# A helical minibinder against Lactobacillus NusB

The binder covers a largely helical surface of the transcription antitermination factor NusB from Lactobacillus. This surface has a hydrophobic middle bordered by polar and charged side chains, and the 73-residue minibinder lays its second and third helices across it.

Target sequence: MNQHESRKVAMQAVYLANQELDLSAEDVEAKVVATLNLKQLSAYSKKLVEGVLENREDLQSELTNHLKKGWRLERVSQIVVAIMEVALFEIK

Starting binder: QSEFDKAYKKFRKRVSKKSKHPISKKYDTKMKGIYELFWSIVEDSSDPDLIYEQFLSLLLGIMVAVIKKNNNN

Co-folded model of the target and the binder:
Amino acid sequence: MNQHESRKVAMQAVYLANQELDLSAEDVEAKVVATLNLKQLSAYSKKLVEGVLENREDLQSELTNHLKKGWRLERVSQIVVAIMEVALFEIK
Amino acid sequence: QSEFDKAYKKFRKRVSKKSKHPISKKYDTKMKGIYELFWSIVEDSSDPDLIYEQFLSLLLGIMVAVIKKNNNN
């Protein structure tokens, strides 16, 4: 699995996690593997998913600081939020 | 190469201009990978203009801030 595919899988996992906040990182990883019919997550995907979930509050706070005035994160497309959480974690 | 490359090059230029610094290969590689992921997802969106605006605004603001911090403004 190349880096592009690994990022896409990680984004899909984060998207799932943002919809079901009670899931552990382990549960999120198992669900995305089953949903996408994968044998397993790549090491890169796993690093991204776990890194984002461990830092979710800080990542979302930083994203909020870059929104247009008057916008709330919940009004942003959840696809964009998931992409940006992965992106921000990877940039840092 | 056509539409993606043109769009990404334009975005990269905006980042460099607003940050007032050239973009290192490290950040270019990461930023391009993120932009490519977004590009591959958005084409089936029901509101692609809004999603483009949200993504580009966030990524631009974050990359400008990161580049400025890395160069001690």
């Amino acid at each position: 699995m190349n880096q592009h595919e690994s990022r896409k899988v990680a984004m899909q996992a984060v998207y799932l996690a943002n919809q079901e906040l009670d899931l552990s990182a382990e549960d999120v990883e198992a669900k995305v593997v089953a949903t996408l019919n994968l044998k397993q997550l790549s090491a890169y995907s796993k690093k991204l998913v776990e890194g984002v979930l461990e830092n979710r509050e800080d990542l979302q706070s930083e994203l909020t600081n870059h929104l247009k005035k008057g916008w709330r994160l919940e009004r942003v497309s959840q696809i964009v939020v998931a992409i940006m959480e992965v992106a921000l974690f990877e940039i840092k | 190469q056509s539409e993606f490359d043109k769009a990404y090059k334009k975005f990269r230029k905006r980042v460099s201009k607003k940050s007032k610094h050239p973009i290192s290969k490290k950040y270019d590689t990461k930023m391009k990978g993120i932009y490519e992921l977004f590009w591959s997802i958005v084409e089936d969106s029901s509101d692609p203009d809004l999603i483009y605006e949200q993504f580009l605004s966030l990524l631009l603001g974050i990359m400008v801030a990161v580049i400025k911090k890395n160069n001690n403004n």

All structures here are predictions, and the effect of each change is judged from the computed interface, not from measurement. Each mutant is made from, and compared with, the best design so far, called the incumbent.

## The helix 2 face and its surroundings

The first mutant pairs I34A with L50Y. Binder I34 rests on target A87 and I91, while L50 has no steady partner. Predicted binding is essentially unchanged. A34 only grazes target I83 and A87, and Y50 brushes target W71 and R75. Binder K30 and L37 pick up packing, which may offset the smaller side chain at 34. The starting design stays.

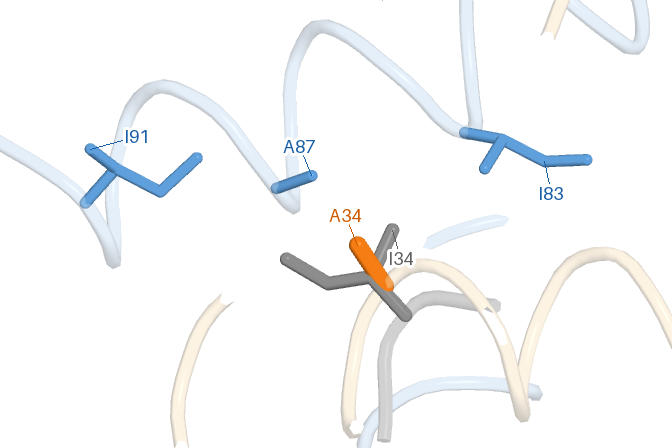
I34A near target I83, A87 and I91, with the old side chain gray, the new one orange and target residues blue. Only one of the repeated predictions is pictured each time, with dashes for its possible hydrogen bonds; the description keeps to bonds found in a majority of the models.

I41V shortens a side chain lying on target M11 and I83, and V66L lengthens one lying on target I91. The mutant ranks about level with the incumbent and is set aside. V41 makes only glancing contact, and L66 keeps the same partner, suggesting some latitude in size at both positions.

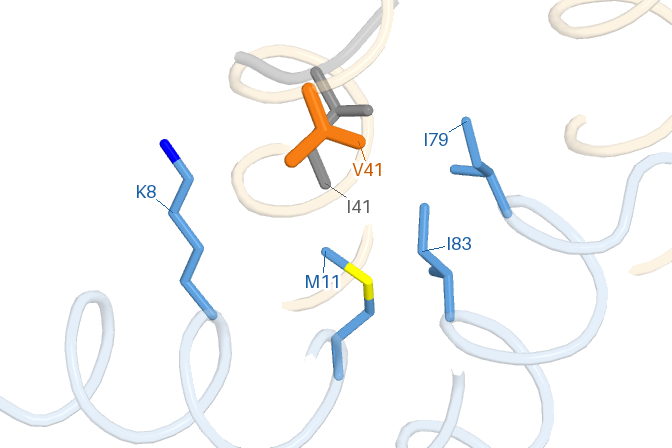
I41V with target K8, M11, I79 and I83.

## Helix 3 over target M84 and H66

L59N and I62R replace the binder leucine on target M84 and the isoleucine on target H66 and L88. This mutant ranks far worse, and no reliable bound arrangement emerges. An amide and a positive charge would probably be costly to bury on this greasy patch, though their separate effects are unknown.

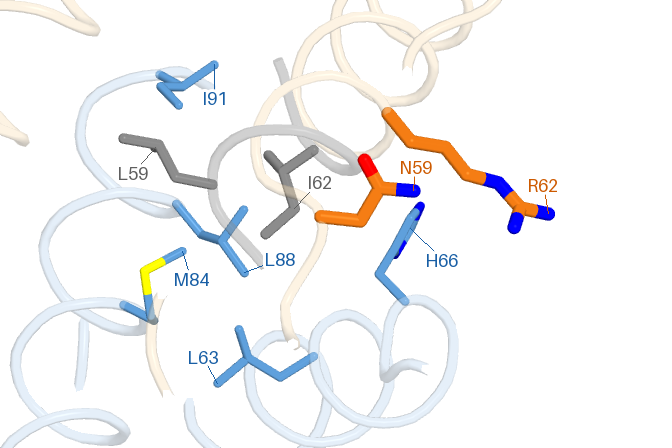
I62R and L59N with target L63, H66, M84, L88 and I91.

Next come L58V and L59F. Both leucines touch target M84, and L58 also reaches target H66 and L67. There is no appreciable shift in predicted binding, so the incumbent holds. V58 retains only M84, which F59 also contacts. The patch seems to accept some reshaping among hydrophobic side chains.

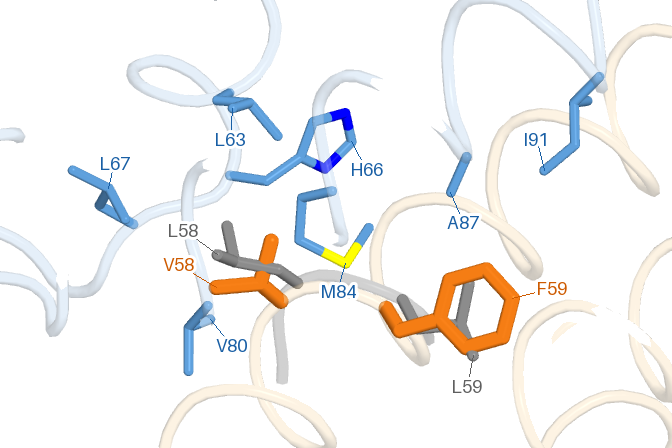
L58V and L59F with target L63, H66, L67, V80, M84, A87 and I91.

L59F is then combined with A65Q, altering the leucine on target M84 and an alanine that just grazes target H66. The pair is expected to enhance affinity, and both changes enter the incumbent. F59 spans target M84 and I91, while Q65 hydrogen-bonds to H66. Wider nonpolar coverage and the new polar contact could each contribute.

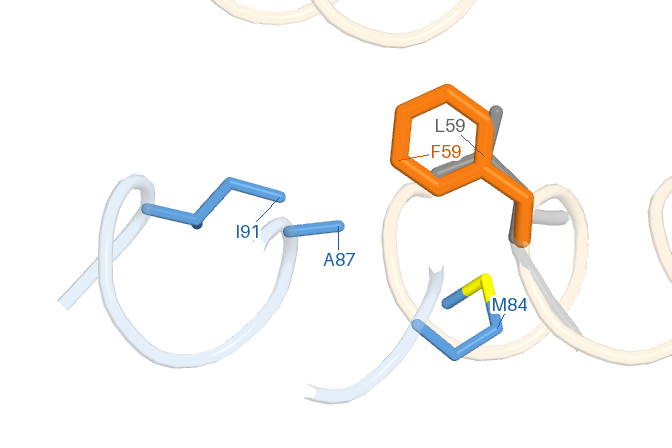
L59F with target M84, A87 and I91.

Y27F and G61Q alter binder residues that scarcely meet target I91 and H66, respectively. Predicted binding is reduced. Yet F27 now lies against I91, Q61 packs on H66 and hydrogen-bonds to its backbone, and binder D44 gains a salt bridge to target K8. These contacts do not explain the decline.

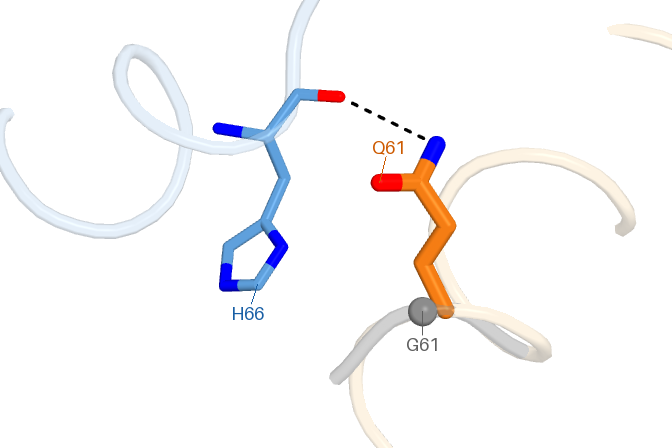
G61Q beside target H66.

## The backbone hydrogen bonds and nearby packing

K30W comes with Q54N. Binder K30 hydrogen-bonds to the backbone of target E90, while Q54 lies on target V76 and V80 and bonds to both the backbone and side chain of target S77. The mutant is expected to reduce affinity sharply. W30 covers target A87, E90 and I91 and bonds to E90, but the backbone bond is gone. N54 keeps its packing and backbone bond but loses the S77 side chain. The reach of the longer original residues may matter at either site.

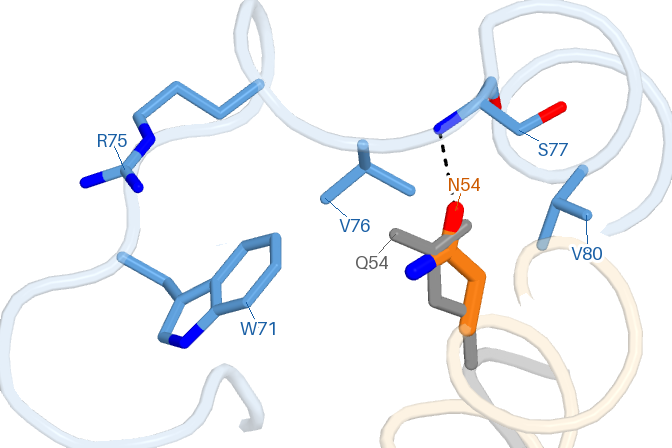
Q54N with target W71, R75, V76, S77 and V80.

In I34E with Q54A, the changes fall on the isoleucine over target A87 and the same glutamine at target V76, S77 and V80. The mutant ranks far below the incumbent, with no trustworthy placement on the target. Alanine cannot make the glutamine's side-chain hydrogen bonds, and E34 would bring charge to a nonpolar spot near target E90. Either could be responsible.

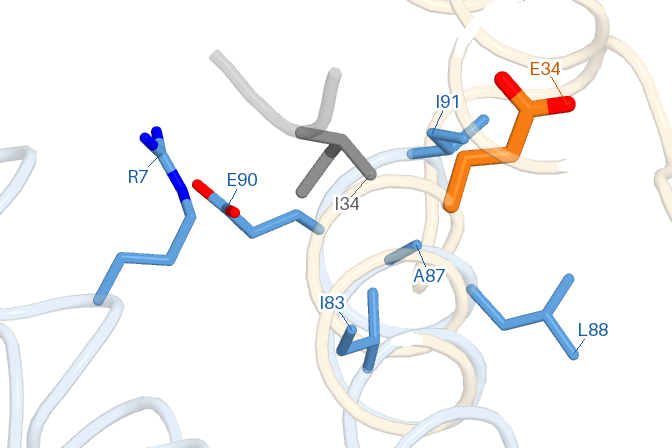
I34E, with the mutant overlaid on the incumbent's pose, near target R7, I83, A87, L88, E90 and I91.

## The hollow around target L63 and L67

L58F and I62L reshape the binder residues that share target H66, with L58 also on target L67 and M84 and I62 on target L88. Predicted binding is reduced. F58 extends to target L63, V76 and V80, and L62 adds M84. More contact need not mean a better fit, and the ring may crowd this space, although I62L could also be the cause.

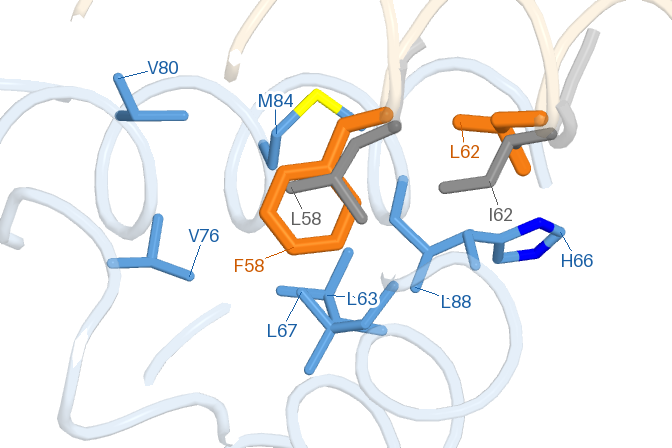
L58F and I62L with target L63, H66, L67, V76, V80, M84 and L88.

F59D and I62Y replace the ring on target M84 and I91 and the isoleucine on target H66 and L88. A large loss of affinity is predicted, and the binder has no dependable pose. As with L59N and I62R, position 59 becomes polar while 62 grows, so buried polarity and crowding are both plausible explanations.

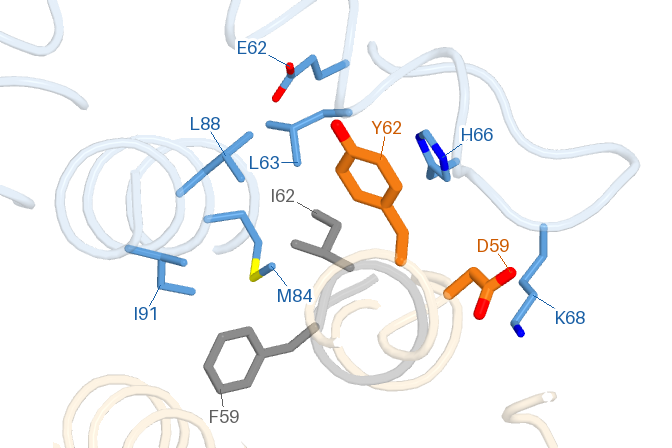
I62Y and F59D with target E62, L63, H66, K68, M84, L88 and I91.

L58M alters the leucine on target H66, L67 and M84, and Q65T replaces the glutamine bonded to H66. The mutant ranks about the same and is not kept. M58 trades H66 for target L63, and T65 hardly reaches H66. The Q65 hydrogen bond therefore looks dispensable, at least alongside a flexible methionine at 58.

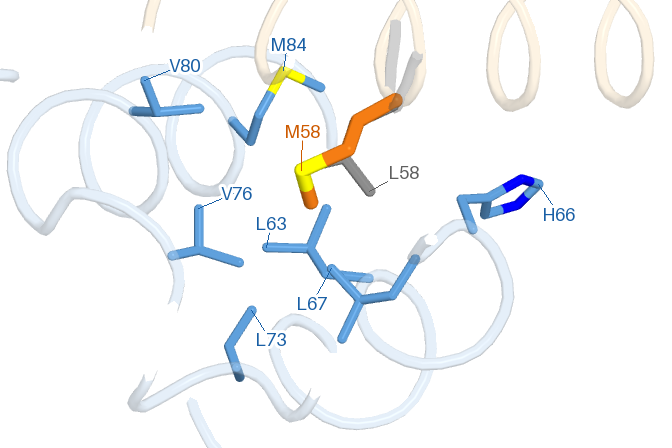
L58M with target L63, H66, L67, L73, V76, V80 and M84.

## The loops and the edges of the site

Q1D and S45M change binder loop residues with no lasting target contact. The mutant ranks better and becomes the incumbent. D1 remains unengaged, whereas M45 reaches target I79 and binder F55 gains packing on target V80. Extending the hydrophobic interface is a reasonable explanation, but an indirect effect of D1 cannot be excluded.

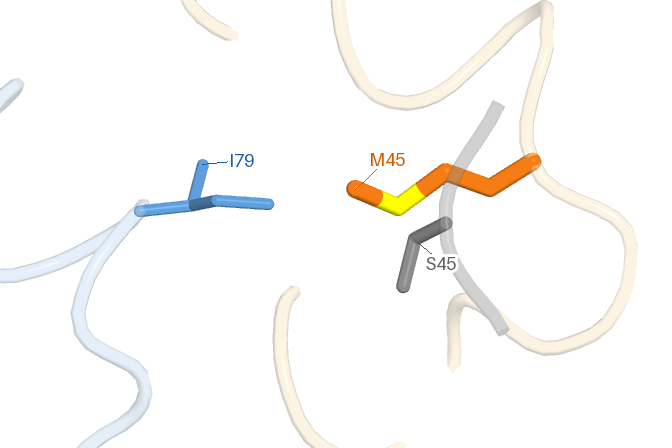
S45M beside target I79.

E36H and L37S face the target's N-terminal helix, where binder E36 touches target H4 and L37 lies on target R7, K8, M11 and I83. Predicted binding holds steady, and neither change is retained. H36 stays on H4, while S37 hydrogen-bonds to H4 and R7 and still packs on R7 and M11. At this polar edge, hydrogen bonds can apparently stand in for some hydrophobic packing.

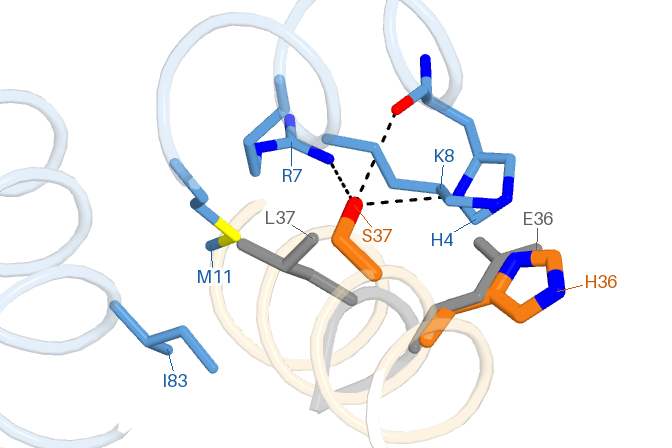
L37S and E36H with target H4, R7, K8, M11 and I83.

G61S adds a side chain where glycine skims target H66, and I62V trims the isoleucine on target H66 and L88. Predicted binding is improved, and both are carried forward. S61 packs on H66 and hydrogen-bonds to it, as Q65 gives up that bond. V62 keeps its partners and adds target M84. Binder L58 also reaches target L63, and E53 forms a salt bridge with target K68. Compact residues here may let the helix seat better, consistent with the poorer ranking of mutants carrying larger ones.

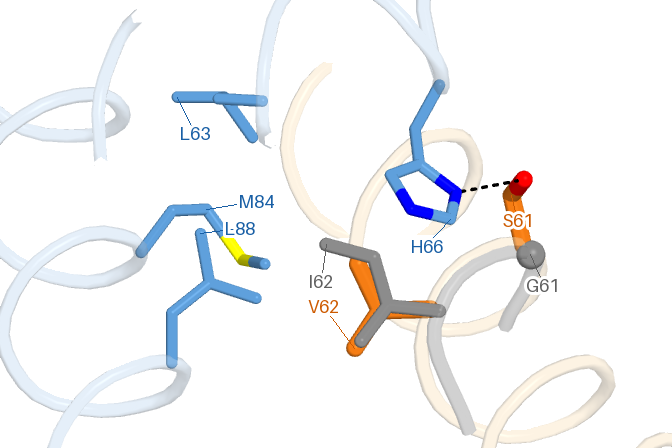
I62V and G61S with target L63, H66, M84 and L88.

K30Y replaces the lysine that touches target I91 and bonds to the backbone of target E90, while S40N alters a serine just within reach of target H4 and K8. The pair is expected to reduce affinity. Y30 packs on E90 and I91 but bonds to the backbone of target A87 instead, and N40 finds no steady partner. Binder L37, I41 and L58 each lose packing. As with tryptophan, a ring at 30 may disturb the fit, though neither is tested alone.

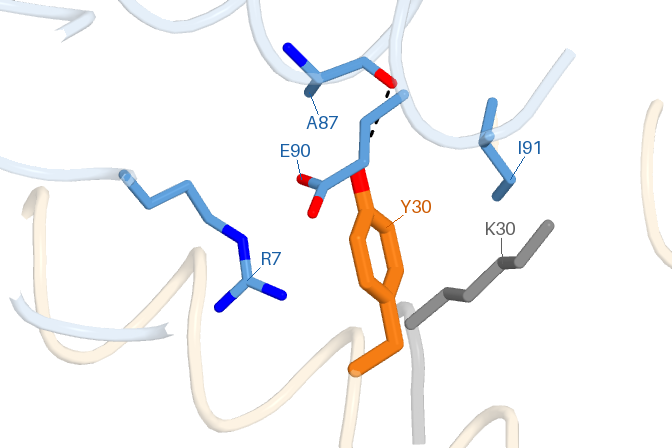
K30Y with target R7, A87, E90 and I91.

S40D changes that same serine near target H4 and K8, together with L58I at the leucine on target L63, H66, L67 and M84. The ranking hardly moves, leaving the incumbent in place. D40 hydrogen-bonds to H4 and forms a salt bridge with K8. I58 keeps L67 and M84 and turns toward target W71 and V76, again suggesting that several aliphatic shapes fit here.

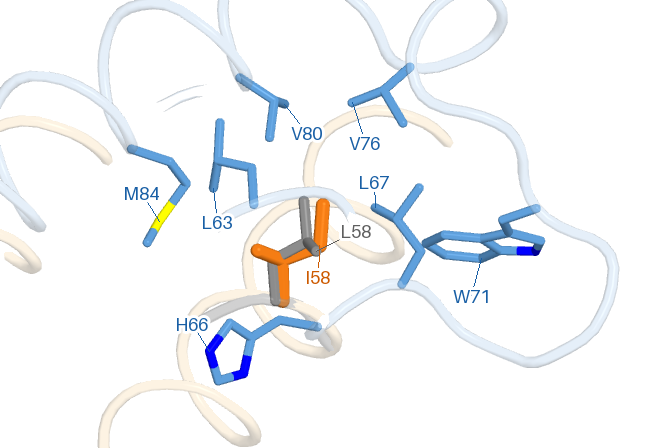
L58I with target L63, H66, L67, W71, V76, V80 and M84.

Another mutant joins S40D, beside target H4 and K8, to I41T, at the isoleucine on target M11 and I83. Predicted binding is about unchanged, and the incumbent stands. D40 makes the same polar contacts, and T41 keeps both partners while adding target I79. Threonine's branched shape probably preserves enough of the packing.

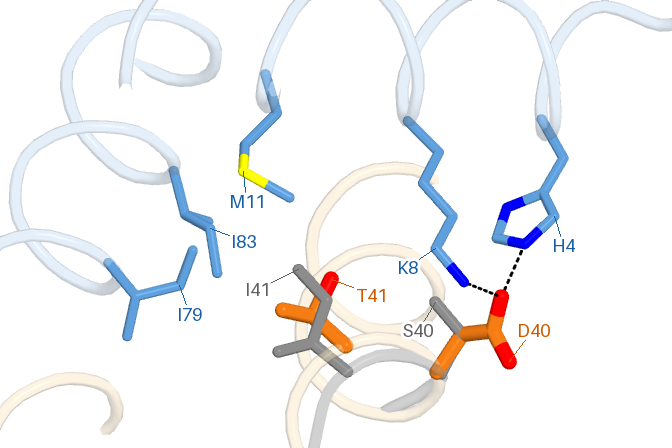
I41T and S40D with target H4, K8, M11, I79 and I83.

S40D, again at the fringe of target H4 and K8, is paired with E43K, at a binder glutamate with no stable target contact. This mutant ranks alongside the incumbent and does not replace it. K43 finds no partner, while D40 again bonds to H4 and K8. Its salt bridge brings no net predicted gain in any pairing, perhaps because water competes well at this edge.

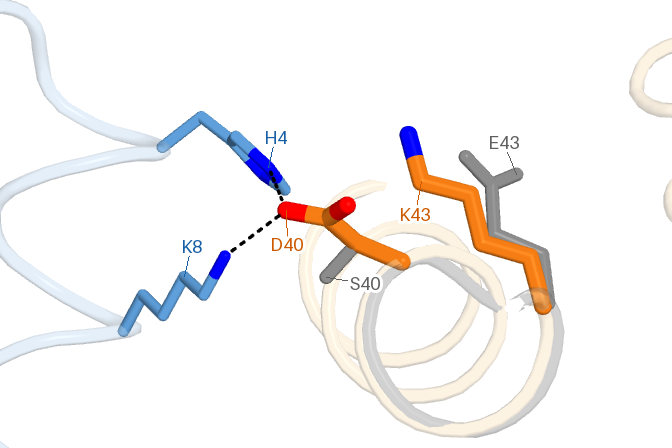
S40D and E43K with target H4 and K8.

## What the NusB surface favors

The best design carries Q1D, S45M, L59F, G61S, I62V and A65Q. It ranks far better than the start, and its interface is predicted with confidence. In this model binder Q65 hydrogen-bonds to target K92, while the contact between M45 and target I79 is not among the steady ones.

Final binder: DSEFDKAYKKFRKRVSKKSKHPISKKYDTKMKGIYELFWSIVEDMSDPDLIYEQFLSLFLSVMVQVIKKNNNN

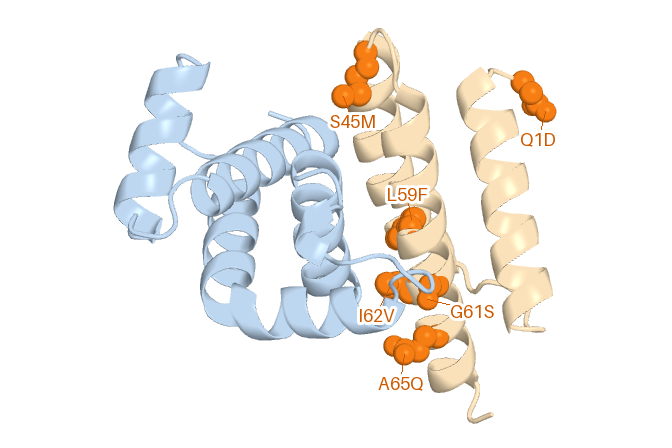
The whole final complex, with the target pale blue, the binder pale orange and side chains that differ from the start as orange spheres.

The predictions favor a hydrophobic face on binder helix 3, with F55, L58, F59 and V62 gathered around target M84, and M63 and V66 on target I91. Position 58 accepts several aliphatic residues, 59 suits leucine or phenylalanine, and 62 does best as a compact valine beside a serine at 61 that bonds to target H66. They also favor keeping binder Q54, which bonds to the backbone of target R75 and S77, and K30, which bonds to the backbone of target E90.

Helix 2 appears more forgiving. Binder I34, L37, F38 and I41 cover target A87, I83 and M11, but alanine at 34, serine at 37 and valine or threonine at 41 are tolerated in the combinations tried. Added polar contacts to target H4, R7 and K8 bring no clear predicted benefit.

Because the changes come in pairs, the cautions are provisional. The predictions argue against polar or charged residues at binder 59, charge at 34, bulk at 61 or 62, rings at 30 or 58, and shortening Q54. Across this surface, they favor a close fit over simply adding contacts.